Researcher: The target is F-actin-capping protein subunit alpha from Arabidopsis thaliana: MADEEDELLETELSYDQKKEIAKWFFLNAPAGEINYVAKDLKAVLSDEEVYNEAAMEAFPVYNKTHMICLEMPSGAGDVIVSSYSEINENEYLDPRTAQVAIVDHVKQICTKVRPANDEELPSLYIEEYRYALDAEIQRYVSESYPKGMSAVNCVKGKDNEGPGSDFELVVIITAMRLSPQNFCNGSWRSVWNIDFQDESQVLDIKGKLQVGAHYFEEGNVELDAKKDFQDSTIFQSADDCAIAIANIIRHHETEYLASLEVAYSKLPDNTFKDLRRKLPVTRTLFPWQNTLQFSLTREVEKELGLGK

The starting binder is a nanobody: ELQLVESGGGLVQAGGSLTVSCAASGESFSTYAMAWSRQAPGKERELVATITSGGDTYYADTVKGRFTISRDNAKNTLYLQMNSLKPEDTAMYYCAASWPLWYIVQMGNSYDYWGQGTQVTVSG

This is the structural model for those sequences.
């Protein structure tokens, strides 16, 4: 006979409810940590089919959202998994090598590559702009991002054969530092949409940056900072556009990083260490760009109230 | 990878001055947040001074007003000017660096790159 306390603690969840809870944990895994979440979920979930379905649904979304980098076979370099490189759910274009990476999302590996079809690549006219920009972005990233990765994709108008039509390029920059020995992991993602407008002879440039941090010494704190940018420049030759765009990106990203350093210097010493010691096991988002002053007690109360 | 080498340590009398240097190689120096840390015998490592990639500085209370951190990005060199030295400043001094984001993420408690250190001994 089960005692009444055991019956009150036992809550039956449906198959679909268990699956949605598991998907939530996968999708909220910090950058670079989904496989640790997967291991913990396997230990907690008794129903392997629930786990497998949740993983199959969550990993493709997680991988694209975090723009994970996967090594391609035979030393071909890396591919960035994103909605901007997506041909279909399991195939991702590397425009730098004109190859398509075939991806197993749950295993997070590139299993093989194939040559891209002509329809999957931009026209030679657009490729001149994409290639020039890719070269300047690679130089900027190599100078500014330890172990950083970048890609430039054409996302609109790739069939345009020459002047007279608009097209859009997207720059992706990603960097990650996994440092479990310091109980700290971090990520940077920036995405820049460049709209080449032929009639106005203007490039519209929009940037979105996201900085993530996960500190897990004696607790868990997740930090997420986001920033949007808007800029423009003159539509010129491929080489001149590449230089101008890269300089605009460098300026905004460098200025934002400097602003984060200043904001950090204004926090009391050990603020995040003390916060981690007082928080429950649940993960809490801390809005860097909106927090210049806070009461430690008030912040703890907010995080406990938002914890799942 | 960034490599850091300290120099300029030595023996100095109390009340004296000393400058230690840290030469960086291997990667672009200007993008890194930099620091000086010290460890006296039998004590834990102590952060002494920091300088951001943009040049903003912070000092531990124990050295404020006496020590000055600076950087020369053209020479890839970090400096610590130490004035009014006291016997309690005797320690191994370490140069440290991290990319600014990782420095922020680590709460300034640790750095990705460290030098081997230079000994400063204050007598009297």

How does it sit?

Modeller: The structures and binding changes here are all a model's predictions, not observations. Numbering is sequential along each chain.

CDR3 makes most of the interface. Its Trp99, Leu101, Trp102, Ile104 and Met107 lie against target strands, helices and a loop, and its Asp112 forms a salt bridge with target Arg177. CDR1 touches target Ser144, and CDR2 meets target Glu261.

Researcher: What does p.Trp99Tyr do in CDR3?

Modeller: Predicted affinity is about unchanged, so the start remains the incumbent. The tryptophan hydrogen-bonds to the target's Ser144 backbone and contacts its Tyr145, Pro146, Trp188 and Leu257. Another aromatic may serve similarly, but the mutant has no reliable structure.

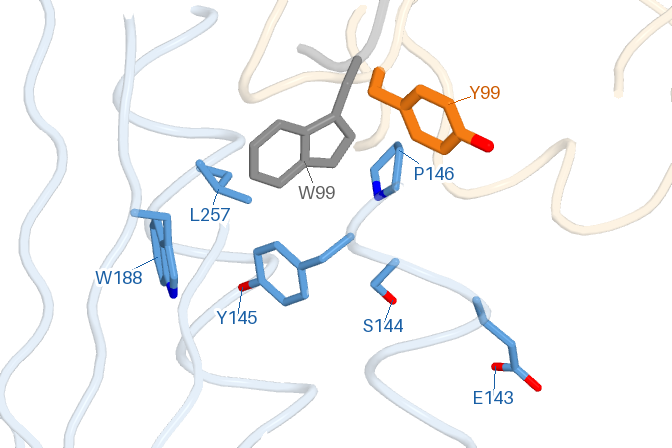
The p.Trp99Tyr swap, with the old side chain gray, the new one orange and target residues, including Ser144, Tyr145 and Trp188, blue. Here and below, any dashes link polar atoms that lie close in one sampled model; a bond that most other predictions lack is treated as absent in the text.

Researcher: And p.Leu101Met, in the same loop?

Modeller: Computed binding stays about level, and leucine is kept. It rests against target Trp188 and Val211. Methionine's placement is uncertain, though it is similarly hydrophobic and might suit that patch.

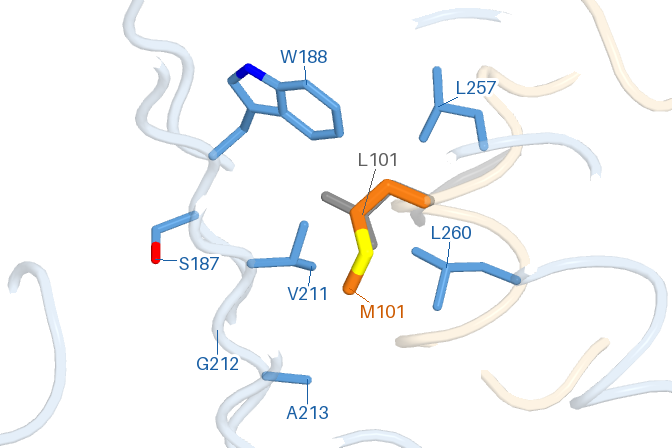
The p.Leu101Met swap beside target Trp188 and Val211.

Researcher: What about p.Trp99Glu?

Modeller: Predicted affinity decreases. The model cannot place this mutant reliably, but a carboxylate probably fits poorly on the largely nonpolar surface the tryptophan covers.

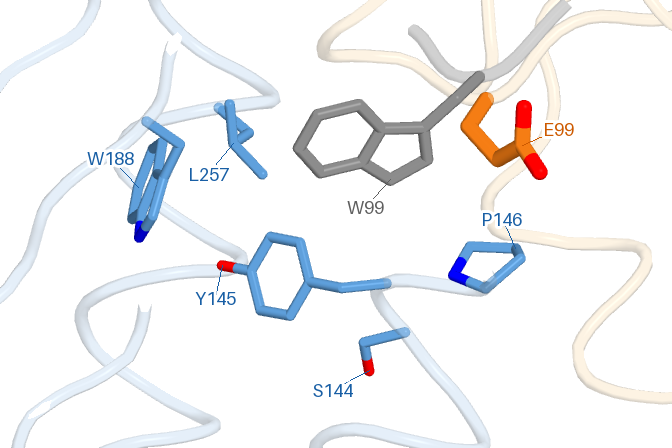
The p.Trp99Glu swap with target Tyr145, Trp188 and Leu257.

Researcher: And p.Trp99Ala?

Modeller: Computed binding goes up sharply, making this the incumbent. Alanine keeps only the contact with target Pro146, and the nanobody shifts. Binder Tyr32 now hydrogen-bonds to the backbone of target Glu143, and binder Leu101 reaches target Tyr145. Some contacts go, including the backbone hydrogen bond from binder Met107 to target Tyr264, and binder Glu27 approaches the like-charged target Glu143. A small, uncharged residue may let the binder settle better overall.

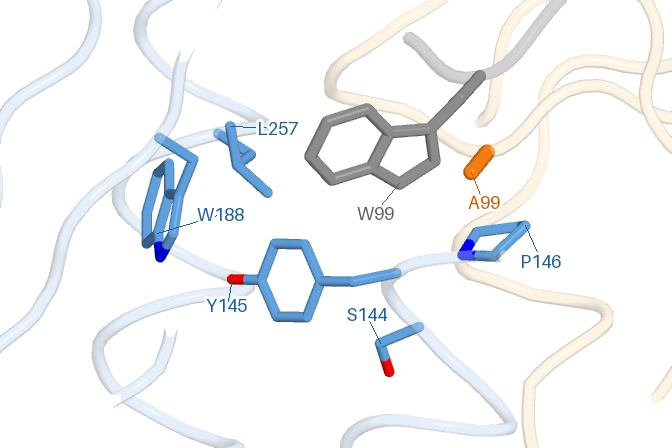
The p.Trp99Ala swap with target Tyr145, Pro146 and Trp188.

Researcher: On that background, how does p.Ser53Arg fare in CDR2?

Modeller: It is far less likely to bind, by the model. Serine hydrogen-bonds to target Glu261. Arginine could in principle pair with that glutamate, but no dependable pose emerges. It may be too long for the space.

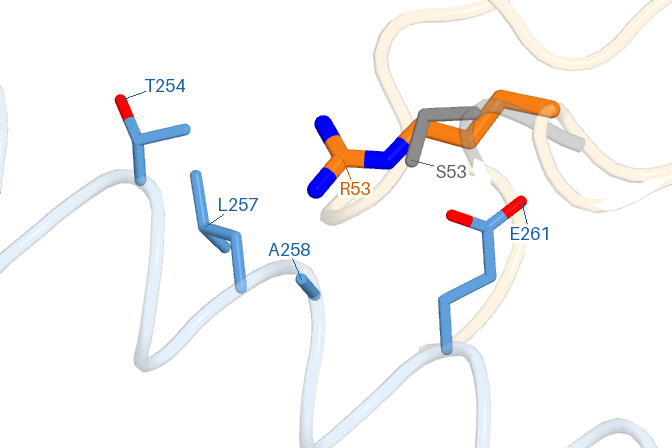
The p.Ser53Arg swap near target Leu257 and Glu261.

Researcher: What happens with p.Glu27Tyr in CDR1?

Modeller: Predicted affinity increases, and the swap is carried forward. The glutamate has a salt bridge with target Arg139 but sits near target Glu143. Tyrosine gives up the bridge and lies against Glu143, suggesting that replacing repulsion with packing outweighs the loss.

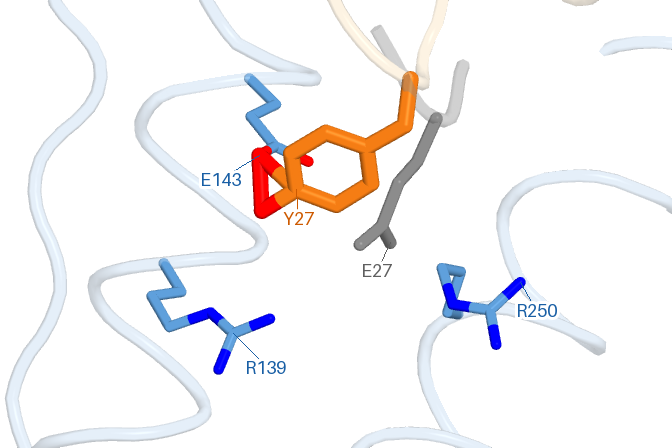
The p.Glu27Tyr swap with target Arg139, Glu143 and Arg250.

Researcher: Back in CDR3, what of p.Val105Ile?

Modeller: Computed binding goes down slightly. Both residues hydrogen-bond through their backbone to target Tyr215. Binder Glu1 and Tyr27 gain hydrogen bonds, but binder Gln106 loses its hold on target Cys184. The extra carbon may nudge the loop.

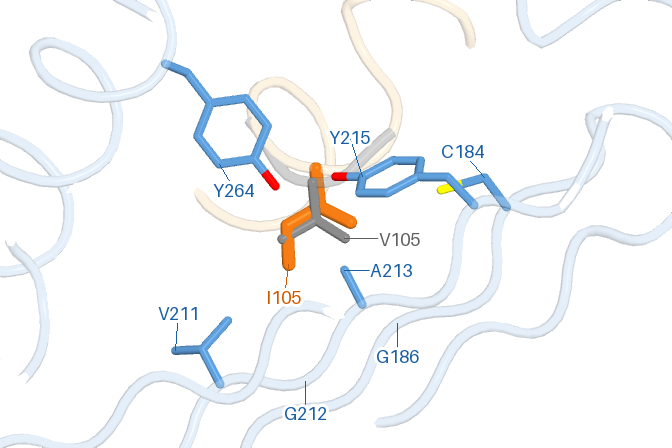
The p.Val105Ile swap among target Cys184, Ala213 and Tyr215.

Researcher: And p.Val105Phe?

Modeller: Predicted affinity decreases steeply. Whether the bond to target Tyr215 survives is unclear, since the pose is unresolved. A rigid ring is plausibly too bulky here.

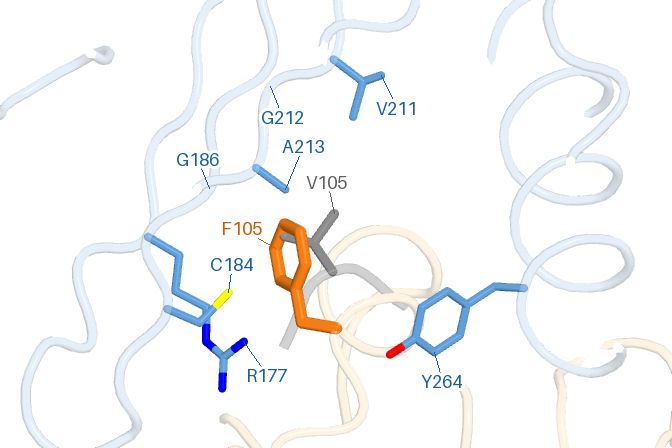
The p.Val105Phe swap near target Val211, Ala213 and Tyr264.

Researcher: How about p.Asp112Met, late in CDR3?

Modeller: The model rates it much less likely to bind. Aspartate touches target Pro146 and pairs with target Arg177. The mutant's geometry is uncertain, but methionine cannot make that salt bridge, a likely cause.

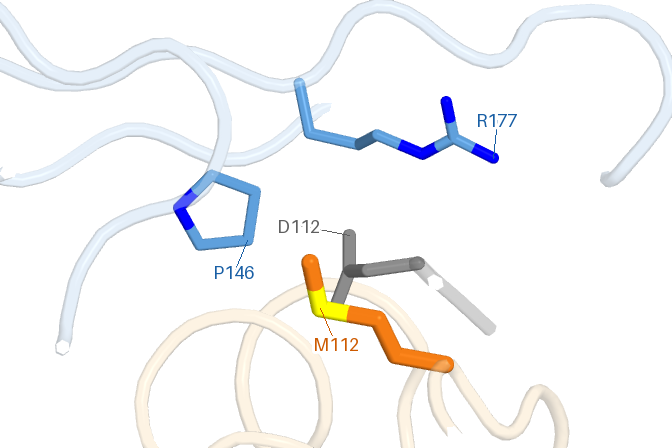
The p.Asp112Met swap with target Pro146 and Arg177.

Researcher: What does p.Val105Met give?

Modeller: Computed binding goes down, so valine stays. Methionine retains the backbone bond and adds contacts with target Val211, Ala213, Leu260 and Tyr264. However, the binder moves. Although its Glu1 and Tyr27 gain contacts, its Ile104 leaves target Tyr264, and its Gln106 leaves target Arg177 and Ser179. More packing at one position seems to cost its neighbours.

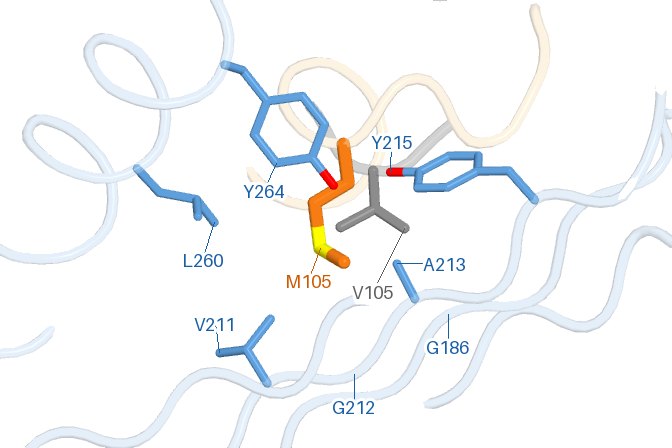
The p.Val105Met swap with target Val211, Ala213, Leu260 and Tyr264.

Researcher: And p.Trp102Gln, also in CDR3?

Modeller: There is a large decrease in predicted affinity. Tryptophan spans the target's strand residues Ala175, Met176, Arg177, Gly186 and Ser187. Glutamine yields no trustworthy structure and, being smaller and polar, probably cannot replace that broad ring.

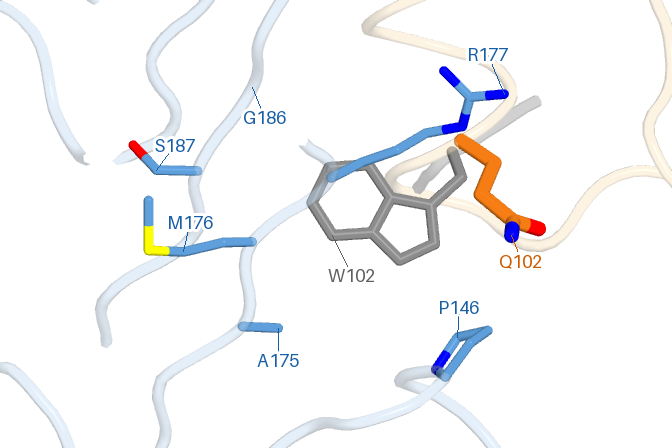
The p.Trp102Gln swap over target Ala175, Arg177 and Gly186.

Researcher: Further along the loop, what about p.Gln106Met?

Modeller: This mutant is more likely to bind, by the model, and becomes the incumbent. Glutamine hydrogen-bonds to the target's Ser179 and Cys184 backbone. Methionine loses both bonds but keeps the packing against target Arg177 and Cys184. The pose adjusts, bringing binder Asp56 near the like-charged target Glu261. These contacts do not explain the gain, though methionine may be easier to bury.

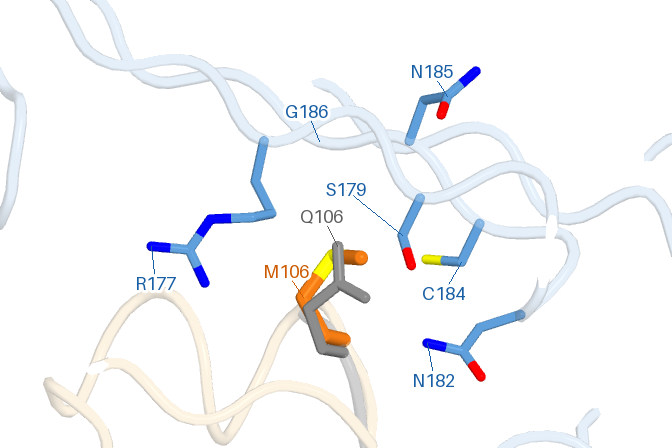
The p.Gln106Met swap with target Arg177, Ser179 and Cys184.

Researcher: How does p.Trp102Lys compare with that?

Modeller: Computed binding goes far down, with no settled pose. Lysine lacks the flat ring that covers the target strands, and its charge may be unwelcome beside target Arg177.

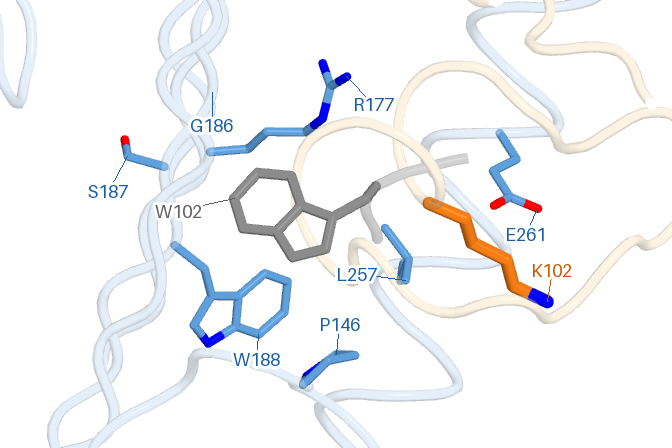
The p.Trp102Lys swap near target Arg177, Gly186 and Ser187.

Researcher: And p.Asp112Val?

Modeller: Predicted affinity decreases greatly. Valine cannot be positioned with confidence, but like methionine it removes the charge that pairs with target Arg177, again pointing to the salt bridge.

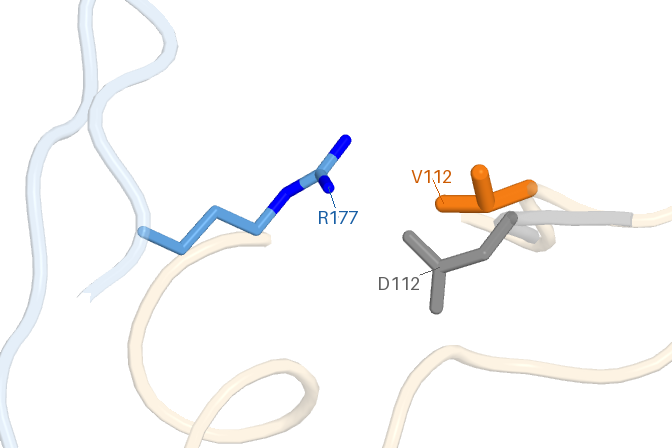
The p.Asp112Val swap beside target Arg177, with the old binder laid onto the new pose.

Researcher: Which design ranks highest overall?

Modeller: It is p.Glu27Tyr+p.Trp99Ala+p.Gln106Met, which has a confidently modelled interface and is predicted to be far more likely to bind than the start. Its sequence is: ELQLVESGGGLVQAGGSLTVSCAASGYSFSTYAMAWSRQAPGKERELVATITSGGDTYYADTVKGRFTISRDNAKNTLYLQMNSLKPEDTAMYYCAASAPLWYIVMMGNSYDYWGQGTQVTVSG

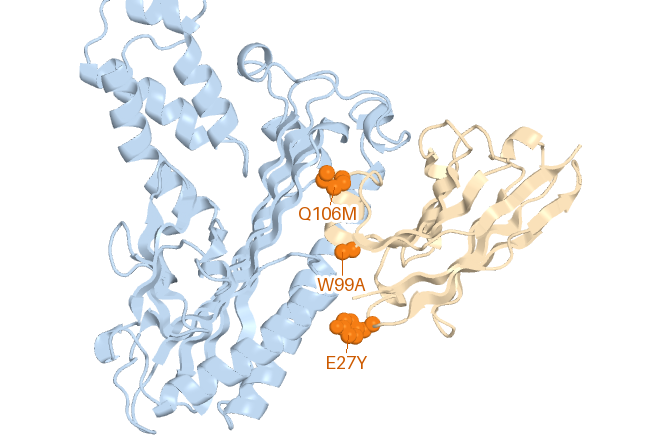
The whole final complex, with the target pale blue, the binder pale orange and the side chains changed from the start as orange spheres.

Researcher: So what does this target want from a binder?

Modeller: The predictions favor a mostly hydrophobic CDR3, with a broad aromatic at binder position 102 over the target strands and an acid at 112 facing target Arg177. Binder Leu101 covers target Tyr145, Trp188 and Leu257, and methionine there does about as well in the starting design. Binder Ile104 and Met107 add packing, though no swap tests them.

Elsewhere on the binder, the model prefers a small alanine at 99, a compact valine at 105, a nonpolar methionine at 106 and an uncharged tyrosine at 27, beside target Glu143. It disfavors glutamate at 99, arginine at 53, more bulk at 105, flexible polar residues at 102 and nonpolar ones at 112.